# Editing a minibinder against osmotically inducible protein C

The target was osmotically inducible protein C from Spirochaetia.

Target sequence: MKMVSTNDRSHALEMDTYEKSGGEDSAQTPKEAVLSGLAGCTAMDIVGILRKMRIDVDSMRIEVEADQTDEHPKVFKTIKMKYIFSKGADPEKVERAVKLSQERYCGVSAMIKKSAELTYEIIYE

Starting binder sequence: NRRRVRVEPDNLGGNPVFQEILRILRILAAMDLSEEEAERIVEVLAKIFARDMDEHDFPFDEEEFEDFKREMMRRLREARRALQ

In silico complex, binder last:
Amino acid sequence: MKMVSTNDRSHALEMDTYEKSGGEDSAQTPKEAVLSGLAGCTAMDIVGILRKMRIDVDSMRIEVEADQTDEHPKVFKTIKMKYIFSKGADPEKVERAVKLSQERYCGVSAMIKKSAELTYEIIYE
Amino acid sequence: NRRRVRVEPDNLGGNPVFQEILRILRILAAMDLSEEEAERIVEVLAKIFARDMDEHDFPFDEEEFEDFKREMMRRLREARRALQ
């Protein structure tokens, strides 16, 4: 059940679903794409904010975990985000960058917060 | 029913405009400039960096701009002391 989304600039995004749901598990599901869009939006904010702050970070990733309701329509109830940075990152600057993304820049986060409980934590490894 | 995704940037590289500003600060540190002359040049450099960040959708507010200027002056003074 592969779907291909294209935009006006000829970029493609593939979606599929689980085999149990009649798909081939060949790409992220539509709901996983929503979570990936959320993580991508705030990650792009943080890269730009850290550049503005002149902070070098060796690595960053964002992991998102979401729970859905059991009944249809199955919506996200809770979304937990982990901002994971390498050790050596300045924690005060990193925390400010994440807060600015969540509170000022990330429109996807702002939209999602209207319908789901969104929380985050910052982890250094 | 739990869903998980992971996102990671492919490039965390620094800002090339800022790196050029740091090179310019090293040049200024070796020059015989008054504090006032140095502050005027730093303000020009800060405007260049702020314009670059604005063009990338991260505009400075007034407090952030003043903070950047203060940081650049601090770095300049430290570089001057190291040359003595």

Every structure and binding effect described here was computed, not measured.

## Asn1→Ser and Pro59→Trp

The starting binder served as the first reference. Its loop residues Asn1 and Pro59 made backbone hydrogen bonds to target Gln68 and Lys52, respectively. Asn1→Ser with Pro59→Trp was predicted to render the binder less potent at binding the target. The mutant could not be placed reliably on the target, leaving no contacts to explain the loss.

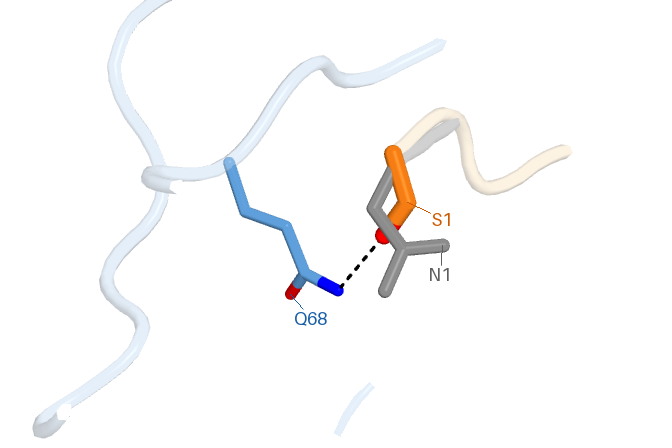
Asn1→Ser beside target Gln68, with the old side chain gray, the new one orange and the target blue. Dashes in these pictures mark polar contacts in a single prediction; only those that persist from model to model count as bonds in the text.

## Arg3→Leu, Gly14→Phe and Asn15→Ser

Arg3, on the binder's strand, hydrogen-bonded to target Tyr18 and lay against it and Gln68; binder loop residues Gly14 and Asn15 had no steady partners. For this mutant, the modelled interface bound far better, and it became the reference.

Leu3 kept the backbone hydrogen bond to target Ala66 but now packed against target Lys31, Leu35 and Phe76. Phe14 reached target Arg54 and Asp56, and Ser15 met target Arg51. Burying more nonpolar surface probably helped, although no single edit could be credited.

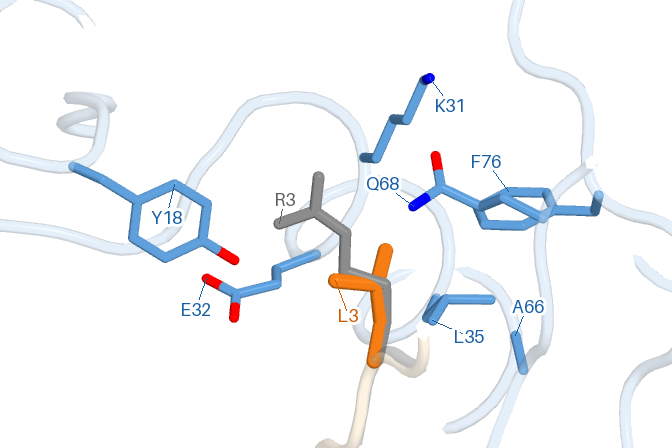
Arg3→Leu among target Tyr18, Lys31, Leu35, Gln68 and Phe76.

## Leu12→Met and Phe68→Leu

Binder loop residue Leu12 rested on target Val57, Ser59 and Met60, and Phe68, in the binder's third helix, on target Arg54. Compared with the reference, the binder carrying both edits showed a gain in predicted affinity, and both were carried forward. Met12 added target Asp58 to its neighbors, while Leu68 still met target Arg54. Flexible methionine may have followed the surface more closely, but its effect was not isolated.

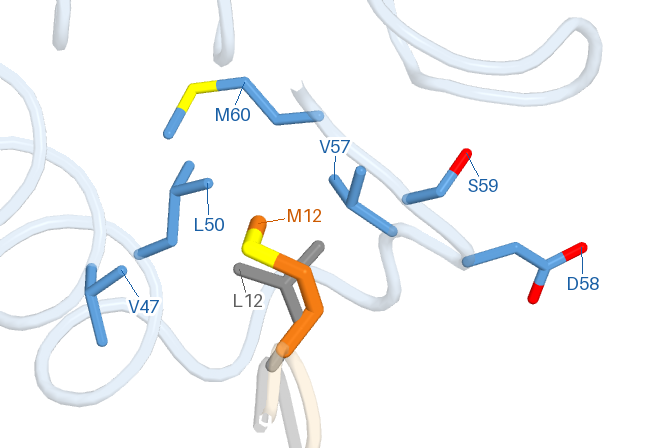
Leu12→Met beside target Val57, Asp58, Ser59 and Met60.

## Arg4→Met and Phe18→Met

Binder strand residue Arg4 formed a salt bridge with target Glu65, and Phe18, in the binder's first helix, touched target Arg54. With both methionines installed, the mutant was predicted to be an inferior binder. Each still touched the same partner, but a salt bridge and an aromatic ring had gone, and their costs could not be separated.

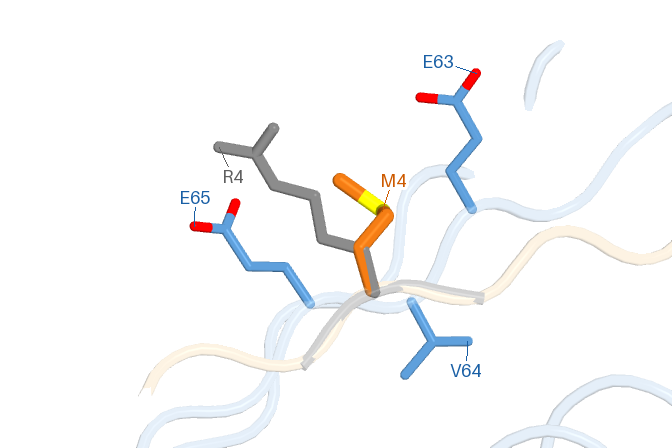
Arg4→Met beside target Glu63, Val64 and Glu65.

## Arg2→Lys and Glu8→Lys

Flanking the binder's strand, Arg2 formed salt bridges with target Glu65 and Asp67, and Glu8 lay against target Arg61. With lysine at both positions, the binder ended up binding about as well as before in the prediction, and the reference stood. Lys2 preserved both bridges and Lys8 still touched target Arg61, suggesting that a negative charge at position 8 was not essential.

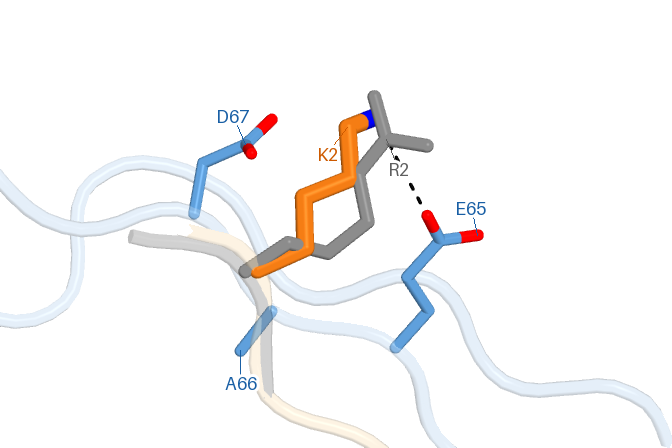
Arg2→Lys beside target Glu65, Ala66 and Asp67.

## Val5→Tyr and Arg6→Met

On the binder's strand, Val5 paired its backbone with target Val64 and touched target Glu32 and Leu35, while Arg6 lay against target Glu63. The two edits lowered the binder's predicted binding potency. Tyr5 only grazed the target and lost the backbone bond, Met6 met target Arg61, and binder Leu3 left target Lys31 and Phe76. The bulky ring may have pried the strand away.

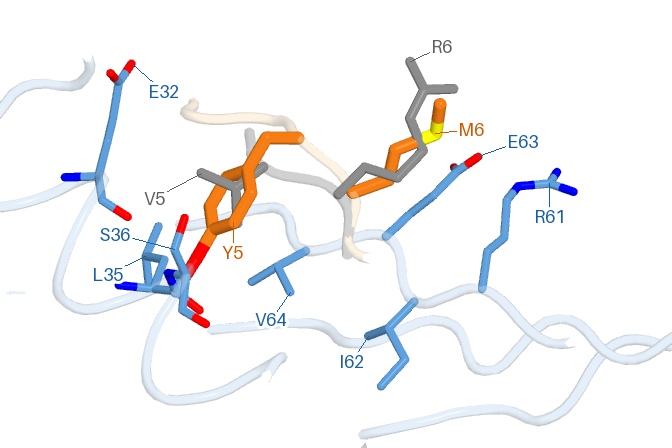
Val5→Tyr and Arg6→Met near target Leu35, Arg61, Glu63 and Val64.

## Asn1→Glu and Asp67→Lys

Binder Asn1 shared a backbone hydrogen bond with target Gln68, and binder Asp67, in the third helix, brushed target Arg54. For this mutant, the computed interface bound worse. Glu1 lost the hydrogen bond, and Lys67 found no steady partner. A frayed terminus or added positive charge near the target's arginine could have been responsible.

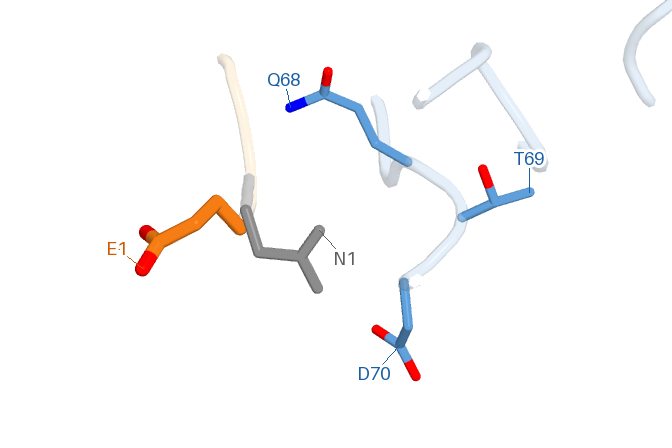
Asn1→Glu near target Gln68, Thr69 and Asp70.

## Arg4→Met and Met12→Asp

Binder Arg4 paired with target Glu65, and binder Met12 lay along target Val57 through Met60. Against the reference, the binder carrying these edits showed a large loss of predicted affinity. Met4 kept contact without the salt bridge, while Asp12 merely skimmed target Asp56 and Val57. A short carboxylate probably suited this partly nonpolar, partly acidic patch poorly.

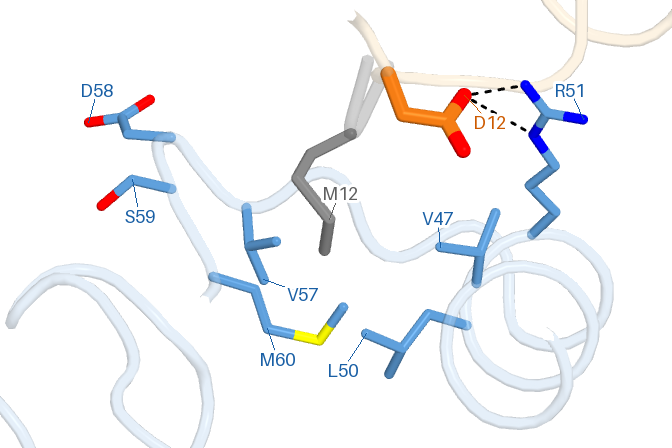
Met12→Asp near target Val57, Asp58, Ser59 and Met60.

## Val5→Tyr, Val7→Ser and Phe49→Tyr

The binder's strand valines, Val5 and Val7, touched target Leu35 and Ala39, respectively; Phe49, in its second helix, lay against target Lys52 and Arg54. With all three edits installed, the mutant was expected to be a far inferior binder.

Tyr5 kept its backbone bond this time, but binder Arg2 and Leu3 lost contacts. Ser7 no longer packed against target Ala39, and Tyr49 traded target Lys52 for a hydrogen bond to the target's Arg51 backbone. Disturbed packing plausibly outweighed that new bond.

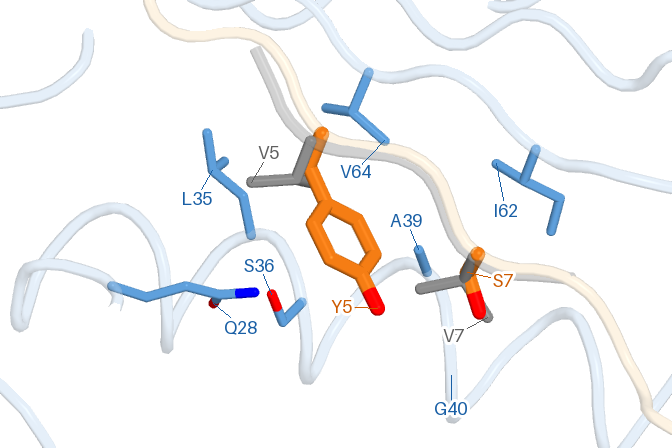
Val5→Tyr and Val7→Ser near target Leu35, Ala39, Ile62 and Val64.

## Glu8→Gln and Phe49→Asp

Binder Glu8 touched target Arg61, and the ring of binder Phe49 spanned target Lys52 and Arg54. This mutant ended up binding far worse in the model. Gln8 kept its contact. Asp49 formed a salt bridge with target Arg54, but the ring's packing vanished and binder Glu71 lost its own bridge to that arginine. Charge pairing apparently could not replace nonpolar cover over these long side chains.

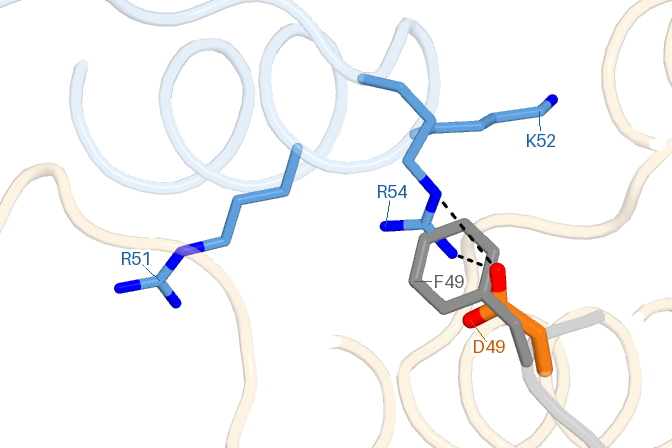
Phe49→Asp beside target Arg51, Lys52 and Arg54.

## Ser15→Asp and Asp57→Val

In the binder's loops, Ser15 rested on target Arg51 and Asp57 scarcely reached target Tyr105. The edits were predicted to leave the binder less potent at binding than the reference. Both new residues kept those contacts, while target Arg51 lost binder Met53 and gained a hydrogen bond from binder Asn11. These shifts did not clearly explain the result.

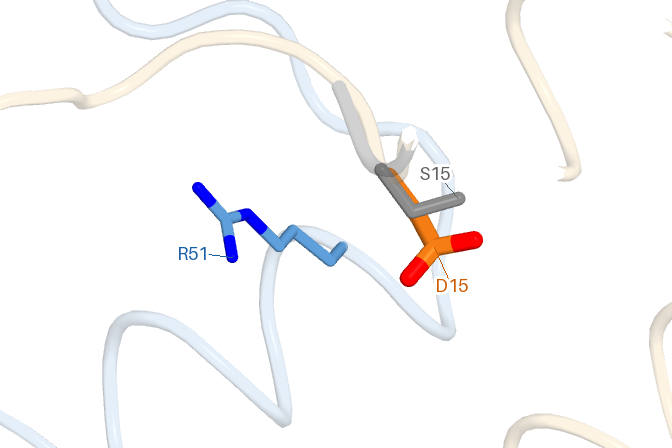
Ser15→Asp beside target Arg51.

## Arg4→Ala and Pro59→Trp

Binder Arg4 bridged to target Glu65, and the backbone of binder Pro59 bonded to target Lys52. The mutant's interface was predicted to bind worse. Ala4 made only glancing contacts, whereas Trp59 retained the backbone bond. Losing proline's rigidity may have loosened the loop, although neither edit was tested alone.

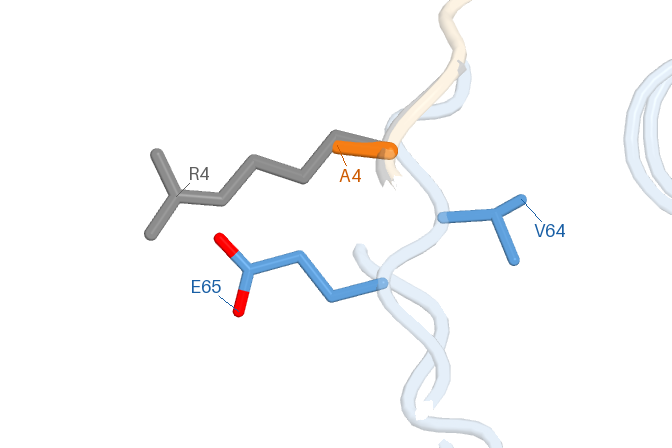
Arg4→Ala beside target Val64 and Glu65.

## Arg4→Ala and Asp67→Tyr

The same edit to binder Arg4, the partner of target Glu65, was combined with one at binder Asp67, on the fringe of target Arg54. Relative to the reference, this binder showed essentially no change in predicted affinity and was not adopted. Both new residues touched the target only lightly. Unless tyrosine compensated, the Arg4 salt bridge was dispensable, which pointed to the accompanying edits in earlier Arg4 mutants.

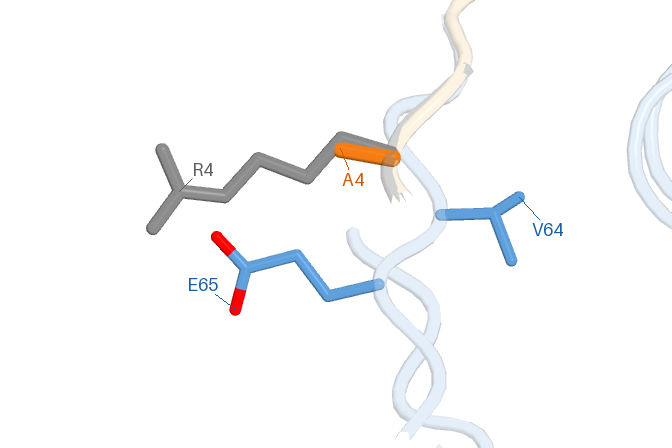
Arg4→Ala with target Val64 and Glu65.

## Arg2→Pro and Glu71→Asp

Binder Arg2 bridged to target Glu65 and Asp67, and Glu71, in the binder's third helix, to target Arg54. With both edits installed, the mutant was predicted to be a superior binder and became the reference.

Pro2 gave up the bridges but still touched target Glu65. Asp71 kept its bridge to target Arg54, and binder Asp67 gained one. Proline may have stiffened the entry to the strand, or the shorter acid may have let two carboxylates share the arginine.

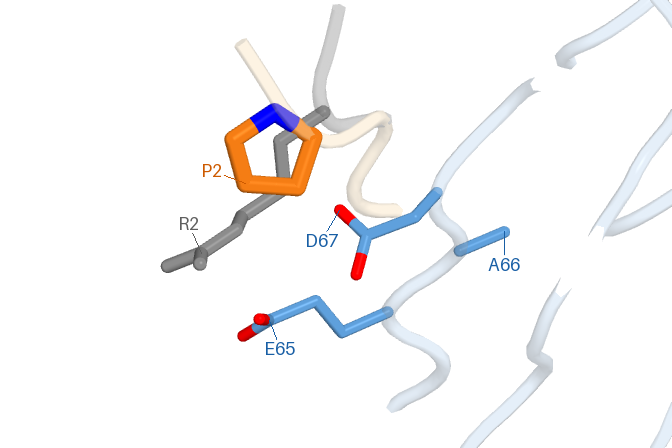
Arg2→Pro beside target Glu65, Ala66 and Asp67.

## Val7→Asp and Phe58→Tyr

Binder Val7 sat on target Ala39, and binder loop residue Phe58 nestled among target Asp45, Gly48, Ile49, Lys52 and Tyr105. With these edits, predicted binding ended up far worse. Asp7 added a hydrogen bond to the backbone of target Gly40, and Tyr58 lost target Asp45. Partly burying a charge at position 7 was probably costly, though the new hydroxyl may also have fitted poorly.

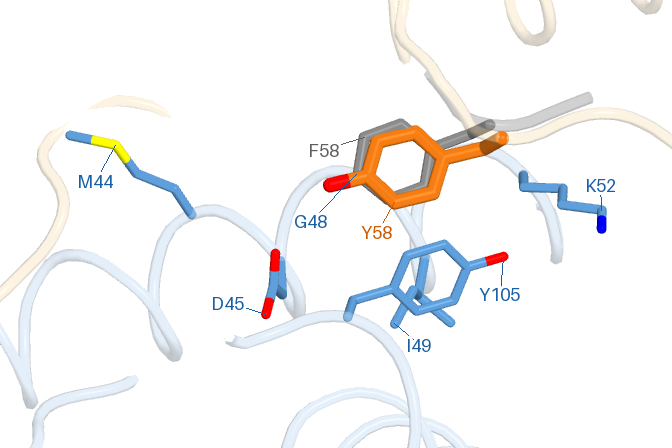
Phe58→Tyr among target Asp45, Gly48, Ile49, Lys52 and Tyr105.

## Val7→Arg and Phe49→Val

Binder Val7 faced target Ala39, while binder Phe49 covered target Lys52 and Arg54. These edits rendered the binder far less potent in predicted binding. Arg7 lay against target Ala39 and Gly40, binder Val5 lost its packing against target Val64, and Val49 made no lasting contact. Arginine was probably too large for its site, and valine too short to replace the ring.

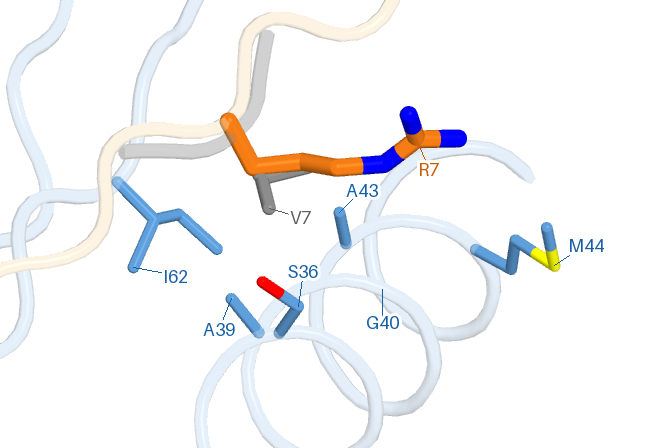
Val7→Arg near target Ala39, Gly40 and Ile62.

## Arg4→Met, Glu8→Trp and Leu68→Glu

Binder Arg4, Glu8 and Leu68 touched target Glu65, Arg61 and Arg54, respectively. For the triple mutant, the modelled interface bound far worse. All three positions kept their partners, with a salt bridge lost at Met4 and another gained at Glu68, so the contacts left the large drop unexplained. Glu68 may have crowded negative charge between binder Asp67 and Asp71.

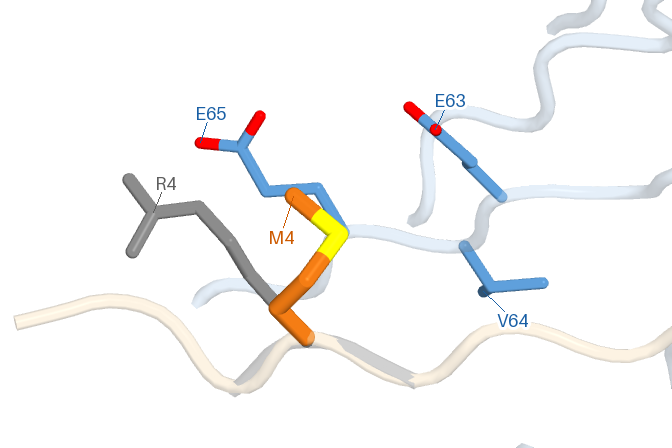
Arg4→Met with target Glu63, Val64 and Glu65.

## Phe60→Glu, Glu64→Ser and Asp71→Tyr

Binder loop residue Phe60 leaned on target Lys52, while Glu64 and Asp71, in the binder's third helix, bridged to target Lys52 and Arg54, respectively. Compared with the reference, the mutant showed a large loss of computed affinity. No trustworthy binding arrangement emerged; removing a ring and two bridging acids together may have undone the grip on this basic patch.

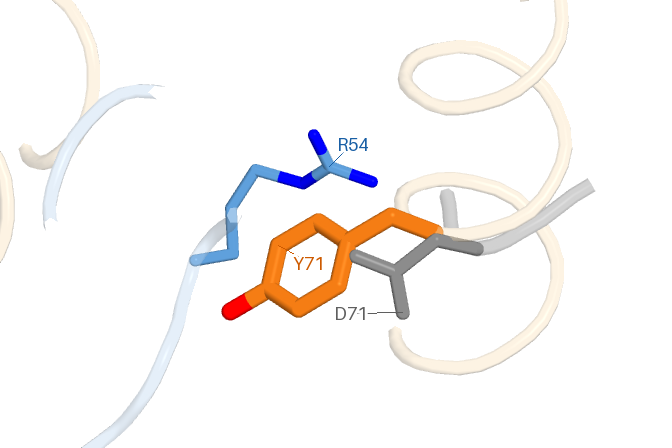
Asp71→Tyr beside target Arg54, with the mutant laid onto the reference's pose.

## Phe14→Ile, Pro59→Asp and Asp71→Pro

In the binder, Phe14 touched target Arg54 and Asp56, Pro59 bonded to target Lys52, and Asp71 bridged to target Arg54. With these edits installed, the mutant was predicted to be a greatly inferior binder. Its position on the target was too uncertain to assign contacts. Proline at 71 removed a charge and may have distorted the helix, but the loop edits could also have contributed.

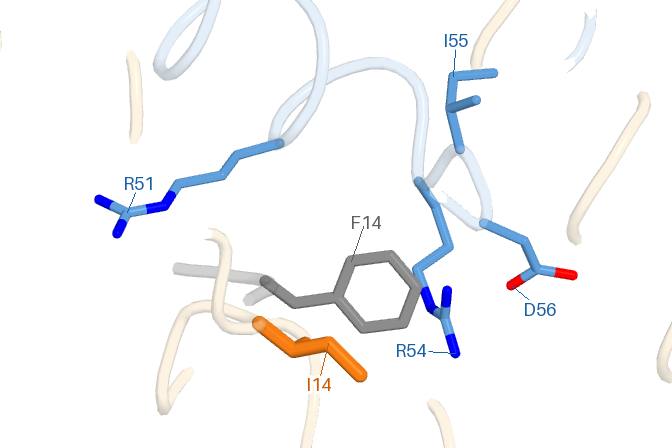
Phe14→Ile near target Arg51, Arg54, Ile55 and Asp56.

## The edits carried forward

The best design combined Arg2→Pro, Arg3→Leu, Leu12→Met, Gly14→Phe, Asn15→Ser, Phe68→Leu and Glu71→Asp. It was predicted to bind far better than the start, with a confidently modelled interface.

Final binder sequence: NPLRVRVEPDNMGFSPVFQEILRILRILAAMDLSEEEAERIVEVLAKIFARDMDEHDFPFDEEEFEDLKRDMMRRLREARRALQ

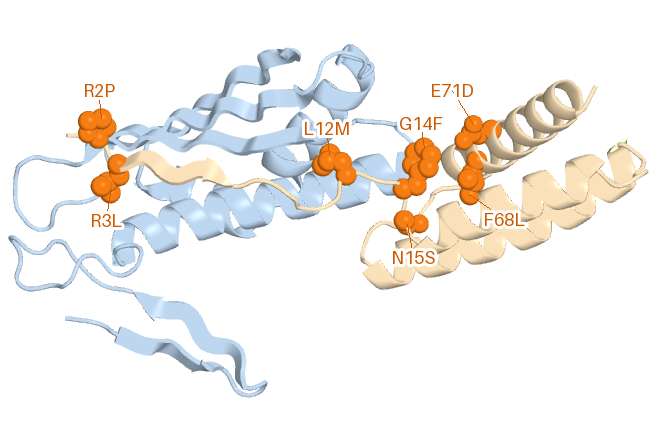
The final complex, with the target pale blue, the binder pale orange and side chains that differ from the start as orange spheres.

## What the predictions favored

Because edits came in groups, preferences at single positions remained inferences. The predictions favored a binder strand whose Leu3, Val5 and Val7 paired through the backbone with target Ala66, Val64 and Ile62, setting compact nonpolar side chains against the target helix bearing Leu35 and Ala39. In the following binder loop, they favored a long nonpolar residue at 12 and an aromatic one at 14. Salt bridges from binder positions 2 and 4 appeared dispensable.

Target Lys52 and Arg54 were best served by both nonpolar cover, from binder Phe18, Phe49, Phe58, Phe60 and Leu68, and acidic partners at binder positions 64, 67 and 71. The predictions disfavored mutants with a bulky ring at binder position 5, a polar or charged residue at 7, or an acid replacing nonpolar packing at 12, 49, 60 or 68, as well as those that lost Pro59 or put proline into the third helix.